Nanobody edits against a Nostocaceae ribbon-helix-helix protein

The target is a 56B-like ribbon-helix-helix domain-containing protein from Nostocaceae, or possibly one domain of it.

Target sequence: MTVANNEITEFTVVKGTIPKSLKIQFKVFCVKKNLEMSEVLETLIKQWIQTGATIPQLSSHLVQDELEEIKGYIPKNLKYQFKVLCKQKQVTMRSVLYALITKLMEKDSFRE

Starting binder, a 126-residue nanobody: QVQLVETGGGLVQPGGSLRLSCTASGFSLSNYRNRWVRQAPGKGLEWLSGINKYPGRITYADSVKGRFTISRDNAKNTLYLQMNSLQPDDTAVYFCAAYGAVISEVPLVLEPQVYWGQGTQVTVSS

A model of the two together, with the target as the first chain:
Amino acid sequence: MTVANNEITEFTVVKGTIPKSLKIQFKVFCVKKNLEMSEVLETLIKQWIQTGATIPQLSSHLVQDELEEIKGYIPKNLKYQFKVLCKQKQVTMRSVLYALITKLMEKDSFRE
Amino acid sequence: QVQLVETGGGLVQPGGSLRLSCTASGFSLSNYRNRWVRQAPGKGLEWLSGINKYPGRITYADSVKGRFTISRDNAKNTLYLQMNSLQPDDTAVYFCAAYGAVISEVPLVLEPQVYWGQGTQVTVSS
């Protein structure tokens, strides 16, 4: 029997801090699409890196909301790339994740 | 070219064993959730086993737990299903599948991506 070889992708945690309402919206999105939150987070980070790490502009927010933590697992080398780009752009990984999730949920709303 | 190709099906006697292989090209299996499913004649799809991506947890349906073993060789980009103690009701077309996400920028769309193999026939008969 062939066992998974020793080339194991190492995963690490990436964390975001987002409004409670956005977290609920994001979880609902993941359930509706049959995707794990880690899959979506990894995909957003990869795309952000591939497209030049341009900081998304956020729509204005009218409702203040309690901030909550969100986390996912991503490959260790992807997190390293993400961290380096965030440092170069003088932003935090948390702020980029917040912006990416916000942008995703705004586009999903328009499609409805 | 993205594809999944299953091999290793065939005719086997009850109590016998087979090992199915599923080789991916055009993408890495380790970047996706990997699944084995089957479809018996006249029935719907039945999920059998999977390797989750985060943190690579392996799961089995109760119907095959203890008899079937899923594994993956990342260097060969190949998913395996070792099937032991086969019985006639294991007769089916067996499919591998890879589940993940795809995103585009214009417009911003994030959707599930599922790749399926063509299937391989397993027949358990005397």
């Amino acid at each position: 029997m062939t066992v998974a070889n020793n080339e194991i992708t190492e995963f690490t945690v990436v964390k975001g801090t987002i409004p409670k309402s956005l977290k609920i919206q994001f979880k609902v999105f993941c359930v509706k699409k049959n995707l794990e939150m880690s899959e979506v987070l990894e995909t957003l980070i990869k795309q952000w890196i591939q497209t030049g790490a341009t900081i998304p502009q956020l729509s204005s927010h009218l409702v203040q909301d309690e901030l909550e933590e969100i986390k996912g697992y991503i490959p260790k080398n992807l997190k390293y790339q993400f961290k380096v780009l965030c440092k170069q752009k003088q932003v935090t990984m948390r702020s980029v994740l917040y912006a990416l999730i916000t942008k995703l949920m705004e586009k999903d709303s328009f499609r409805e | 070219q993205v594809q999944l190709v299953e091999t290793g099906g065939g005719l086997v006697q009850p109590g016998g064993s087979l090992r199915l292989s599923c080789t991916a090209s055009g993408f890495s299996l380790s970047n996706y959730r990997n699944r084995w499913v089957r479809q018996a004649p006249g029935k719907g799809l039945e999920w059998l086993s999977g390797i989750n991506k985060y943190p690579g947890r392996i799961t089995y349906a109760d119907s095959v737990k203890g008899r079937f073993t899923i594994s993956r060789d990342n260097a060969k980009n190949t998913l395996y299903l070792q099937m032991n103690s086969l019985q006639p009701d294991d007769t089916a077309v067996y499919f591998c599948a890879a589940y993940g996400a795809v995103i585009s920028e214009v417009p911003l769309v994030l959707e599930p991506q599922v790749y399926w193999g063509q299937g391989t026939q397993v027949t358990v008969s005397s």

The site is mostly helical. It combines an acidic stretch (target E36, E39, E42) near the aromatic F11 and Y73 with a hydrophobic patch (target F29, V40, L44, L104) bordered by K33, Q47, K103 and K107. The binder's CDR1 and CDR2 face the acidic stretch, and CDR3 covers the patch. Numbering is sequential along each chain and follows no antibody scheme. Every structure and binding effect described here is computed, not measured.

1. The Y99→I mutant shows better predicted binding than the starting design. Both side chains at this CDR3 position only graze target E39, so the contacts do not explain the gain. The edit is carried forward.

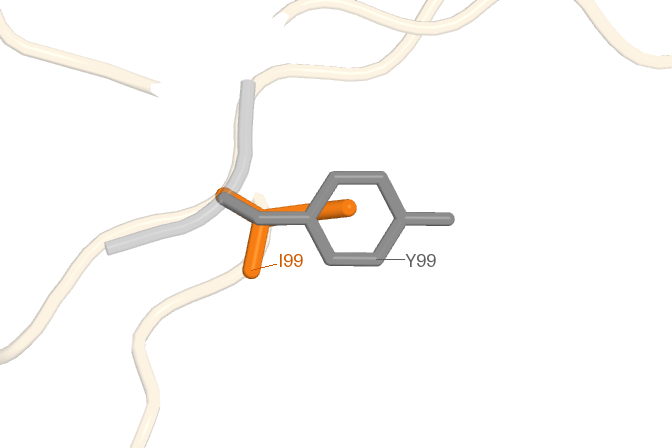
Binder Y99→I, with the old side chain gray and the new one orange; target residues, blue in close-ups, are too distant to appear here. The close-ups each come from a single predicted structure, whose polar contacts are dashed; a bond that most other predictions lack is treated as absent in the text.

2. G100→L, I103→T, E105→S and P112→L, applied together in CDR3, are predicted to yield a far looser binder. Beforehand, binder G100 skims target L35 and E39, I103 lies against target T43 and Q47, E105 hydrogen-bonds to that glutamine, and P112 rests on target K33 and L35. The mutant cannot be placed reliably. Replacing both a glycine and a proline may disturb the loop's shape. The edits are dropped.

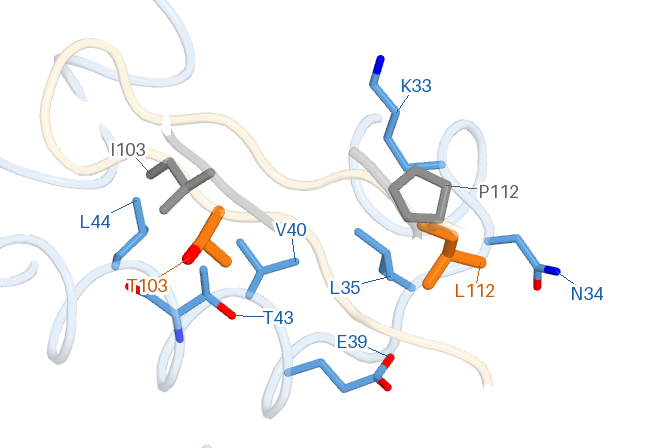
Binder I103→T and P112→L, overlaid on the earlier pose, near target K33, L35 and T43.

3. Predicted binding after L108→F in CDR3 is far worse than that of the best design so far. The ring keeps leucine's contacts with target K103, L104 and K107 and adds L44 and L100, while its backbone hydrogen-bonds to target Q47. However, the binder shifts, and its Y54 loses contact with target E39 and a hydrogen bond to E42. That cost in CDR2 may outweigh the local gain. Leucine stays.

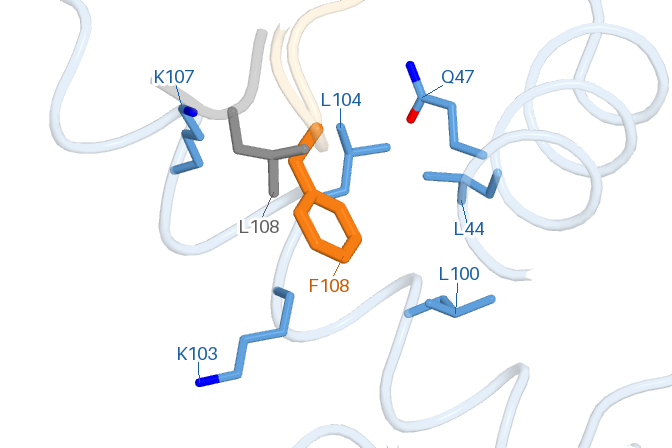
Binder L108→F among target L44, Q47, L100, K103, L104 and K107.

4. The mutant with R33→Y in CDR1 and A101→M, I103→T and V109→Q in CDR3 shows much poorer predicted binding. Binder R33 forms a salt bridge with target E39, which tyrosine cannot supply, and a hydrogen bond to the target N34 backbone. The three original CDR3 residues collectively touch target L35, T43, Q47 and R111. Lost charge pairing is a plausible cause, but no dependable pose emerges and no edit is isolated. None is kept.

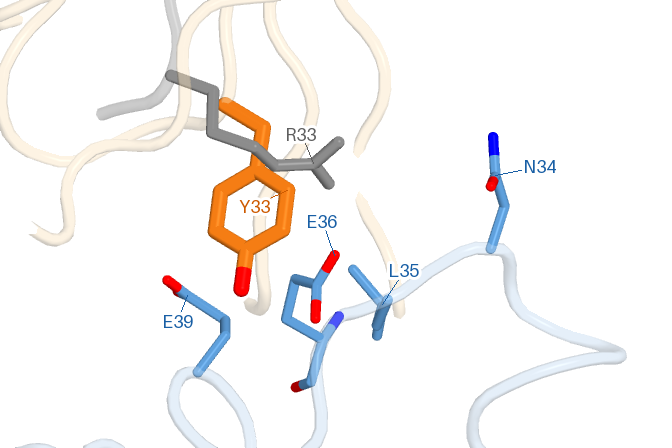
Binder R33→Y beside target N34, L35, E36 and E39.

5. S28→T in CDR1 and P55→L in CDR2 yield a binder predicted to be tighter. Position 28 makes no lasting target contact either way. Binder L55 reaches target Y73, which proline does not, and neighbouring binder Y54 gains hydrogen bonds to the backbone of target S38 and E39. Leucine against an aromatic ring may seat CDR2 better, although the edits are not tested separately. Both are carried forward.

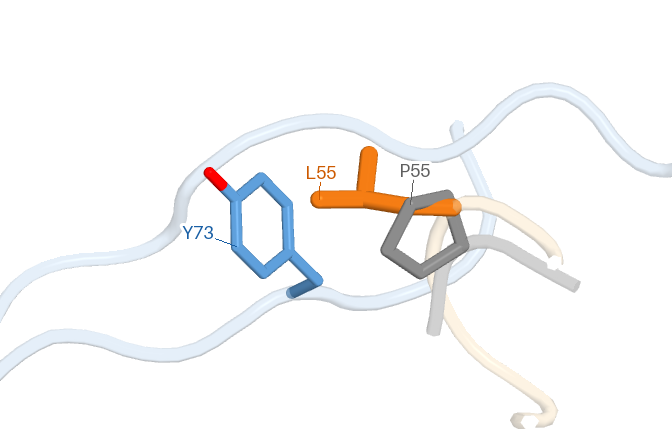
Binder P55→L next to target Y73.

6. Modelled binding after N52→P and Y54→F in CDR2, with I103→V and S104→R in CDR3, is far worse than that of the best design so far. Binder Y54 nestles against target F11 and Y73 and hydrogen-bonds to E42 and the S38 and E39 backbone. Binder I103 meets target T43 and Q47, while binder N52 and S104 are peripheral. The mutant's placement is uncertain; losing the tyrosine hydroxyl or constraining CDR2 with proline could contribute. The set is discarded.

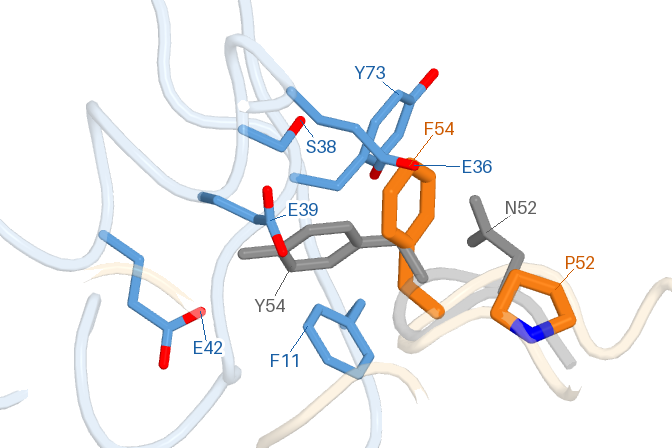
Binder Y54→F and N52→P with target F11, E36, S38, E39, E42 and Y73.

7. The mutant with L55→Y in CDR2 and E111→W in CDR3 shows essentially unchanged predicted binding. Tyrosine, like leucine, leans on target Y73. Tryptophan gives up glutamate's salt bridge to target K33 and only brushes target L35. The bridge thus appears dispensable here, unless the tyrosine offsets its loss. Neither edit is adopted.

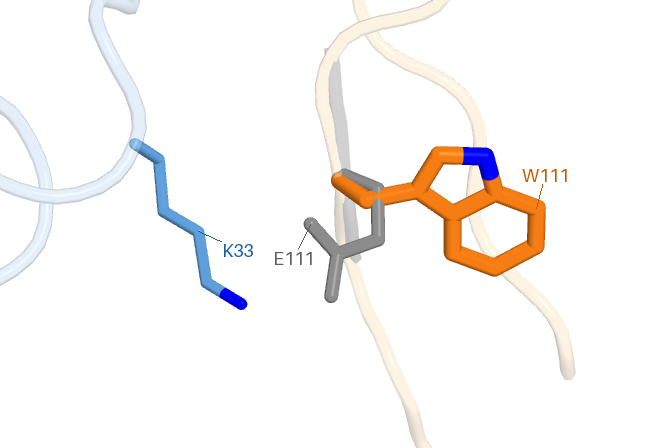
Binder E111→W near target K33.

8. E105→N in CDR3 is predicted to yield a binder about equivalent to the best design so far. Glutamate now only skirts target Q47 and T51, and asparagine skirts Q47 alone, suggesting that the charge contributes little. Glutamate stays.

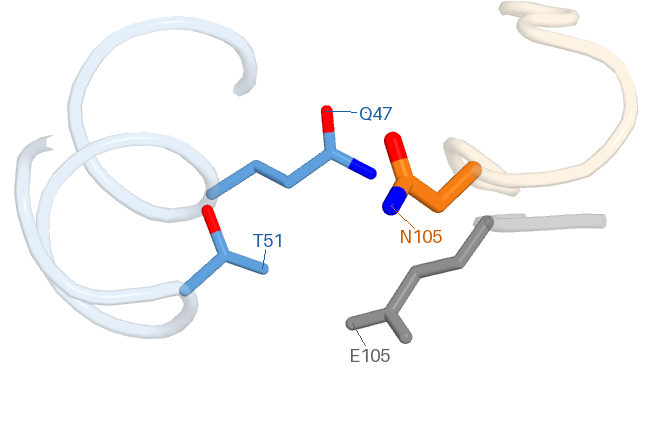
Binder E105→N near target Q47 and T51.

9. Predicted binding after E105→D is on par with that of the best design so far. The shorter acid keeps the same faint contacts with target Q47 and T51, consistent with a position on the rim. It is not adopted.

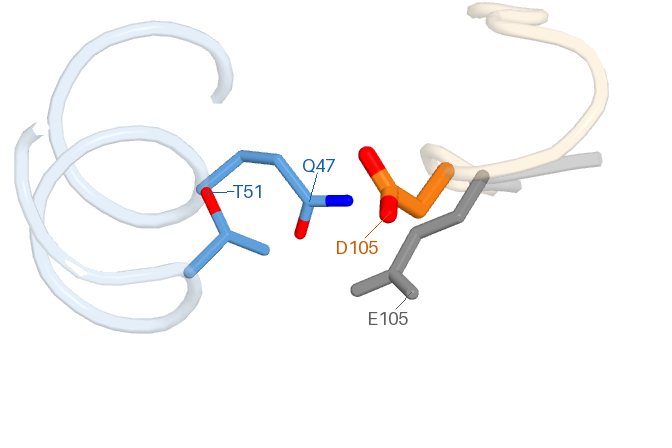
Binder E105→D near target Q47 and T51.

10. The mutant with N52→K in CDR2 and I99→R, I103→M and L108→V in CDR3 shows far poorer computed binding. Binder K52 gains a salt bridge to target E36, R99 hydrogen-bonds to the backbone of target K33 and N34, and M103 adds target L44 to isoleucine's contacts. The smaller V108 keeps target K107 but loses K103, and the binder moves. Thinner packing or the displacement may outweigh the new bonds. The edits are dropped.

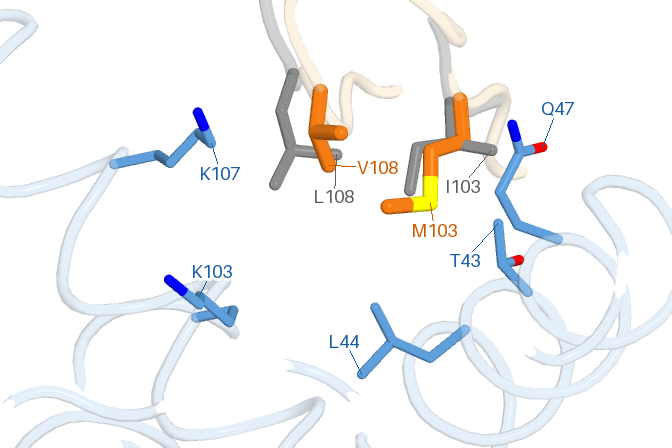
Binder I103→M and L108→V with target T43, L44, Q47, K103 and K107.

11. L108→F, V109→R, L110→I and E111→D, applied together in CDR3, are predicted to yield a tighter binder. Where leucine meets target K103 and K107, binder F108 also covers target L44, P56, L100 and L104. Binder I110 loses target F29 but keeps V40, T43, L44 and L104, and its backbone bonds to target K33, with which binder D111 preserves the salt bridge. The pose shifts: binder I103 lifts away, P107 meets target T51, and the backbones of binder S104, V106, F108 and R109 hydrogen-bond to target Q47. Since L108→F alone is strongly unfavorable in mutant 3, the ring probably depends on its altered neighbours or the intervening edits. All four are carried forward.

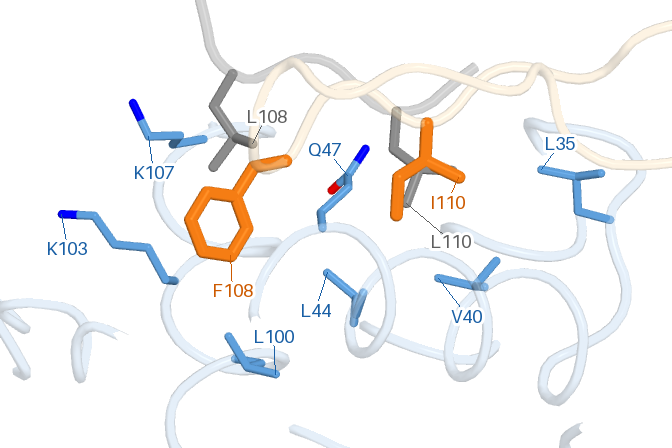
Binder L110→I and L108→F among target V40, L44, Q47, L100, K103 and K107.

12. Expected binding after E105→P matches that of the best design so far fairly closely. Glutamate lightly touches target Q50 and T51, and proline only T51. This CDR3 position apparently tolerates even a constrained backbone. Glutamate stays.

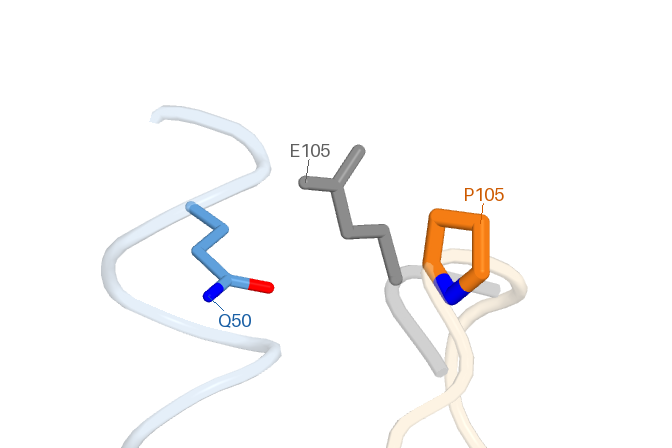
Binder E105→P near target Q50.

13. The mutant with I110→N and D111→S in CDR3 shows much poorer predicted binding. It replaces both the isoleucine on the hydrophobic patch and the acid paired with target K33, and no reliable pose results. Because mutant 7 tolerates losing that bridge, placing polar asparagine against target V40, L44 and L104 is the likelier cause. Neither edit is kept.

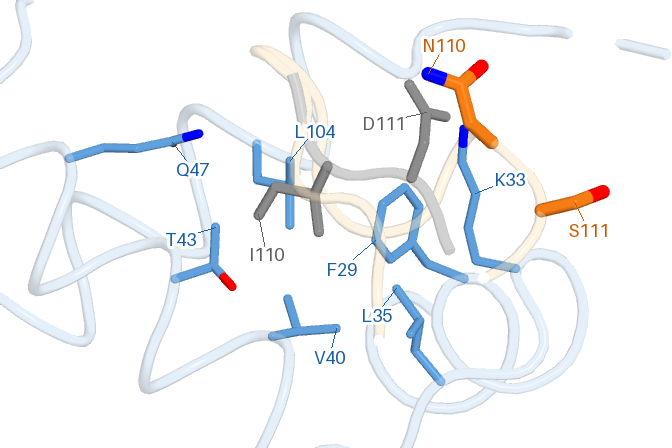
Binder I110→N and D111→S, overlaid on the earlier pose, with target F29, K33, V40, T43 and L104.

14. R33→K in CDR1, with G100→Y, P107→A and F108→Y in CDR3, is predicted to yield a far looser binder. Lysine preserves the salt bridge to target E39, and binder Y100 finds no stable partner. Binder A107 trades contact with target T51 for a backbone bond to target R111, while binder Y108 loses target P56 and L100. Although binder I103 regains its contacts, all four backbone bonds to target Q47 disappear. A hydroxyl may suit the nonpolar patch poorly, or the glycine and proline replacements may reshape the loop. The set is discarded.

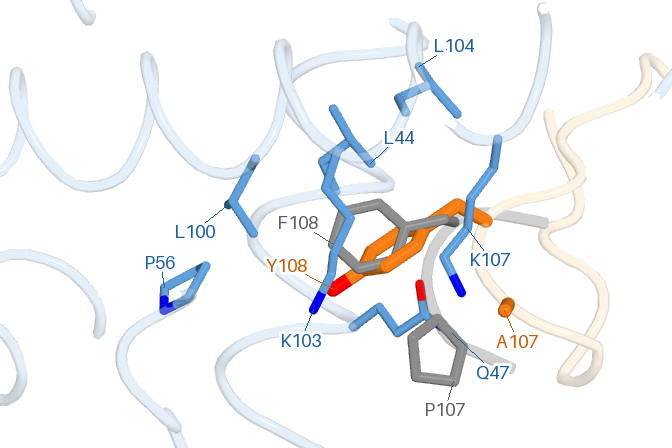
Binder F108→Y and P107→A with target L44, Q47, P56, L100 and L104.

15. Predicted binding after L55→M in CDR2, with S104→L, F108→M and I110→V in CDR3, is far worse than that of the best design so far. Beforehand, binder L55 touches target Y73, S104 bonds to target Q47, and binder F108 and I110 fill the hydrophobic patch. The mutant has no trustworthy pose, but reduced bulk at 108 and 110 may leave the patch underfilled. The edits are dropped.

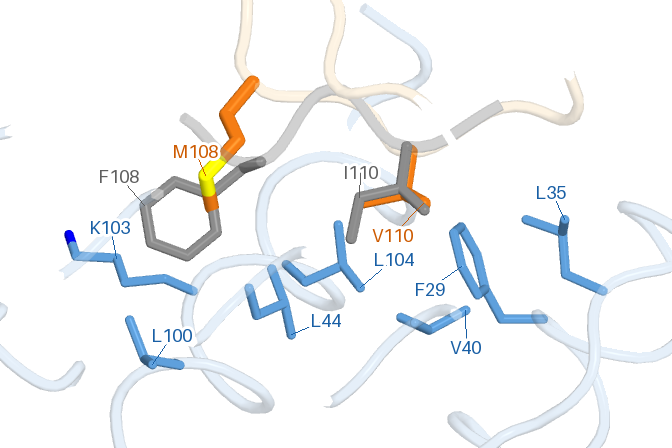
Binder I110→V and F108→M among target F29, V40, L44, L100 and L104.

16. The T28→D mutant shows about the same predicted binding as the best design so far. Neither residue at this CDR1 position engages the target consistently, so the added charge probably has no partner. Threonine stays.

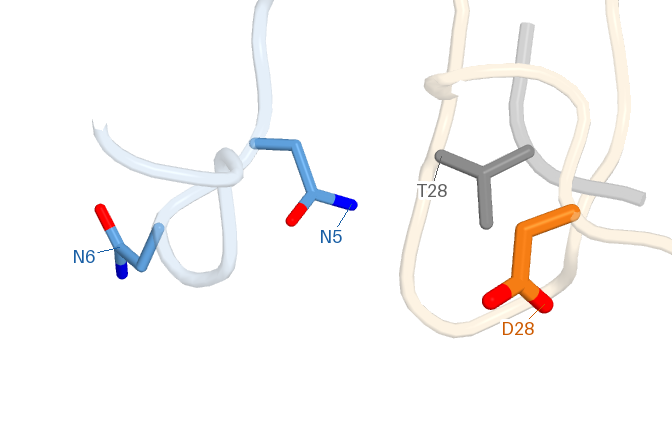
Binder T28→D near target N5 and N6.

The best design overall is mutant 11, carrying S28→T, P55→L, Y99→I, L108→F, V109→R, L110→I and E111→D. Its predicted binding is far better than that of the starting design, with moderate confidence in the modelled interface.

Final sequence: QVQLVETGGGLVQPGGSLRLSCTASGFTLSNYRNRWVRQAPGKGLEWLSGINKYLGRITYADSVKGRFTISRDNAKNTLYLQMNSLQPDDTAVYFCAAIGAVISEVPFRIDPQVYWGQGTQVTVSS

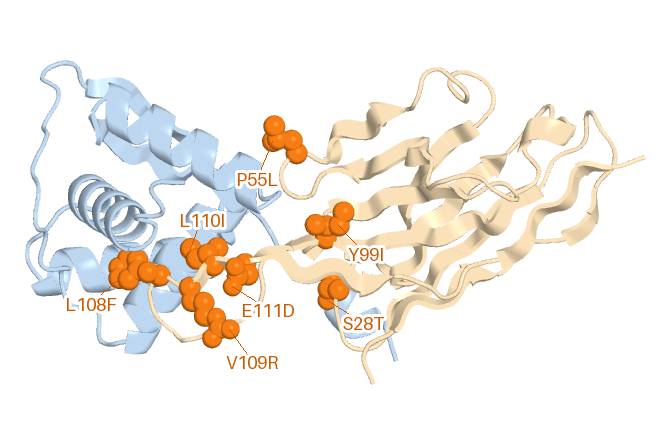
The final complex, with the target pale blue, the binder pale orange and side chains differing from the start as orange spheres.

The predictions favor a binder that holds both parts of the site. In CDR3, they favor bulky nonpolar residues at 108 and 110 on the hydrophobic patch, with F108 accompanied by R109, I110 and D111, and a backbone that bonds to target Q47. Across the acidic stretch, the favored design keeps positive charges at binder 33 and 53, opposite target E39 and E42, a hydrogen-bonding tyrosine at 54, and a sizeable hydrophobic residue at 55 against target Y73. Binder 28 and 105 appear tolerant, and the acid at 111 may be optional. Judging mostly from combined edits, the predictions disfavor polar or smaller residues at binder 108 and 110, replacement of binder G100, P107 or P112, and extra CDR3 contacts gained at the expense of CDR2.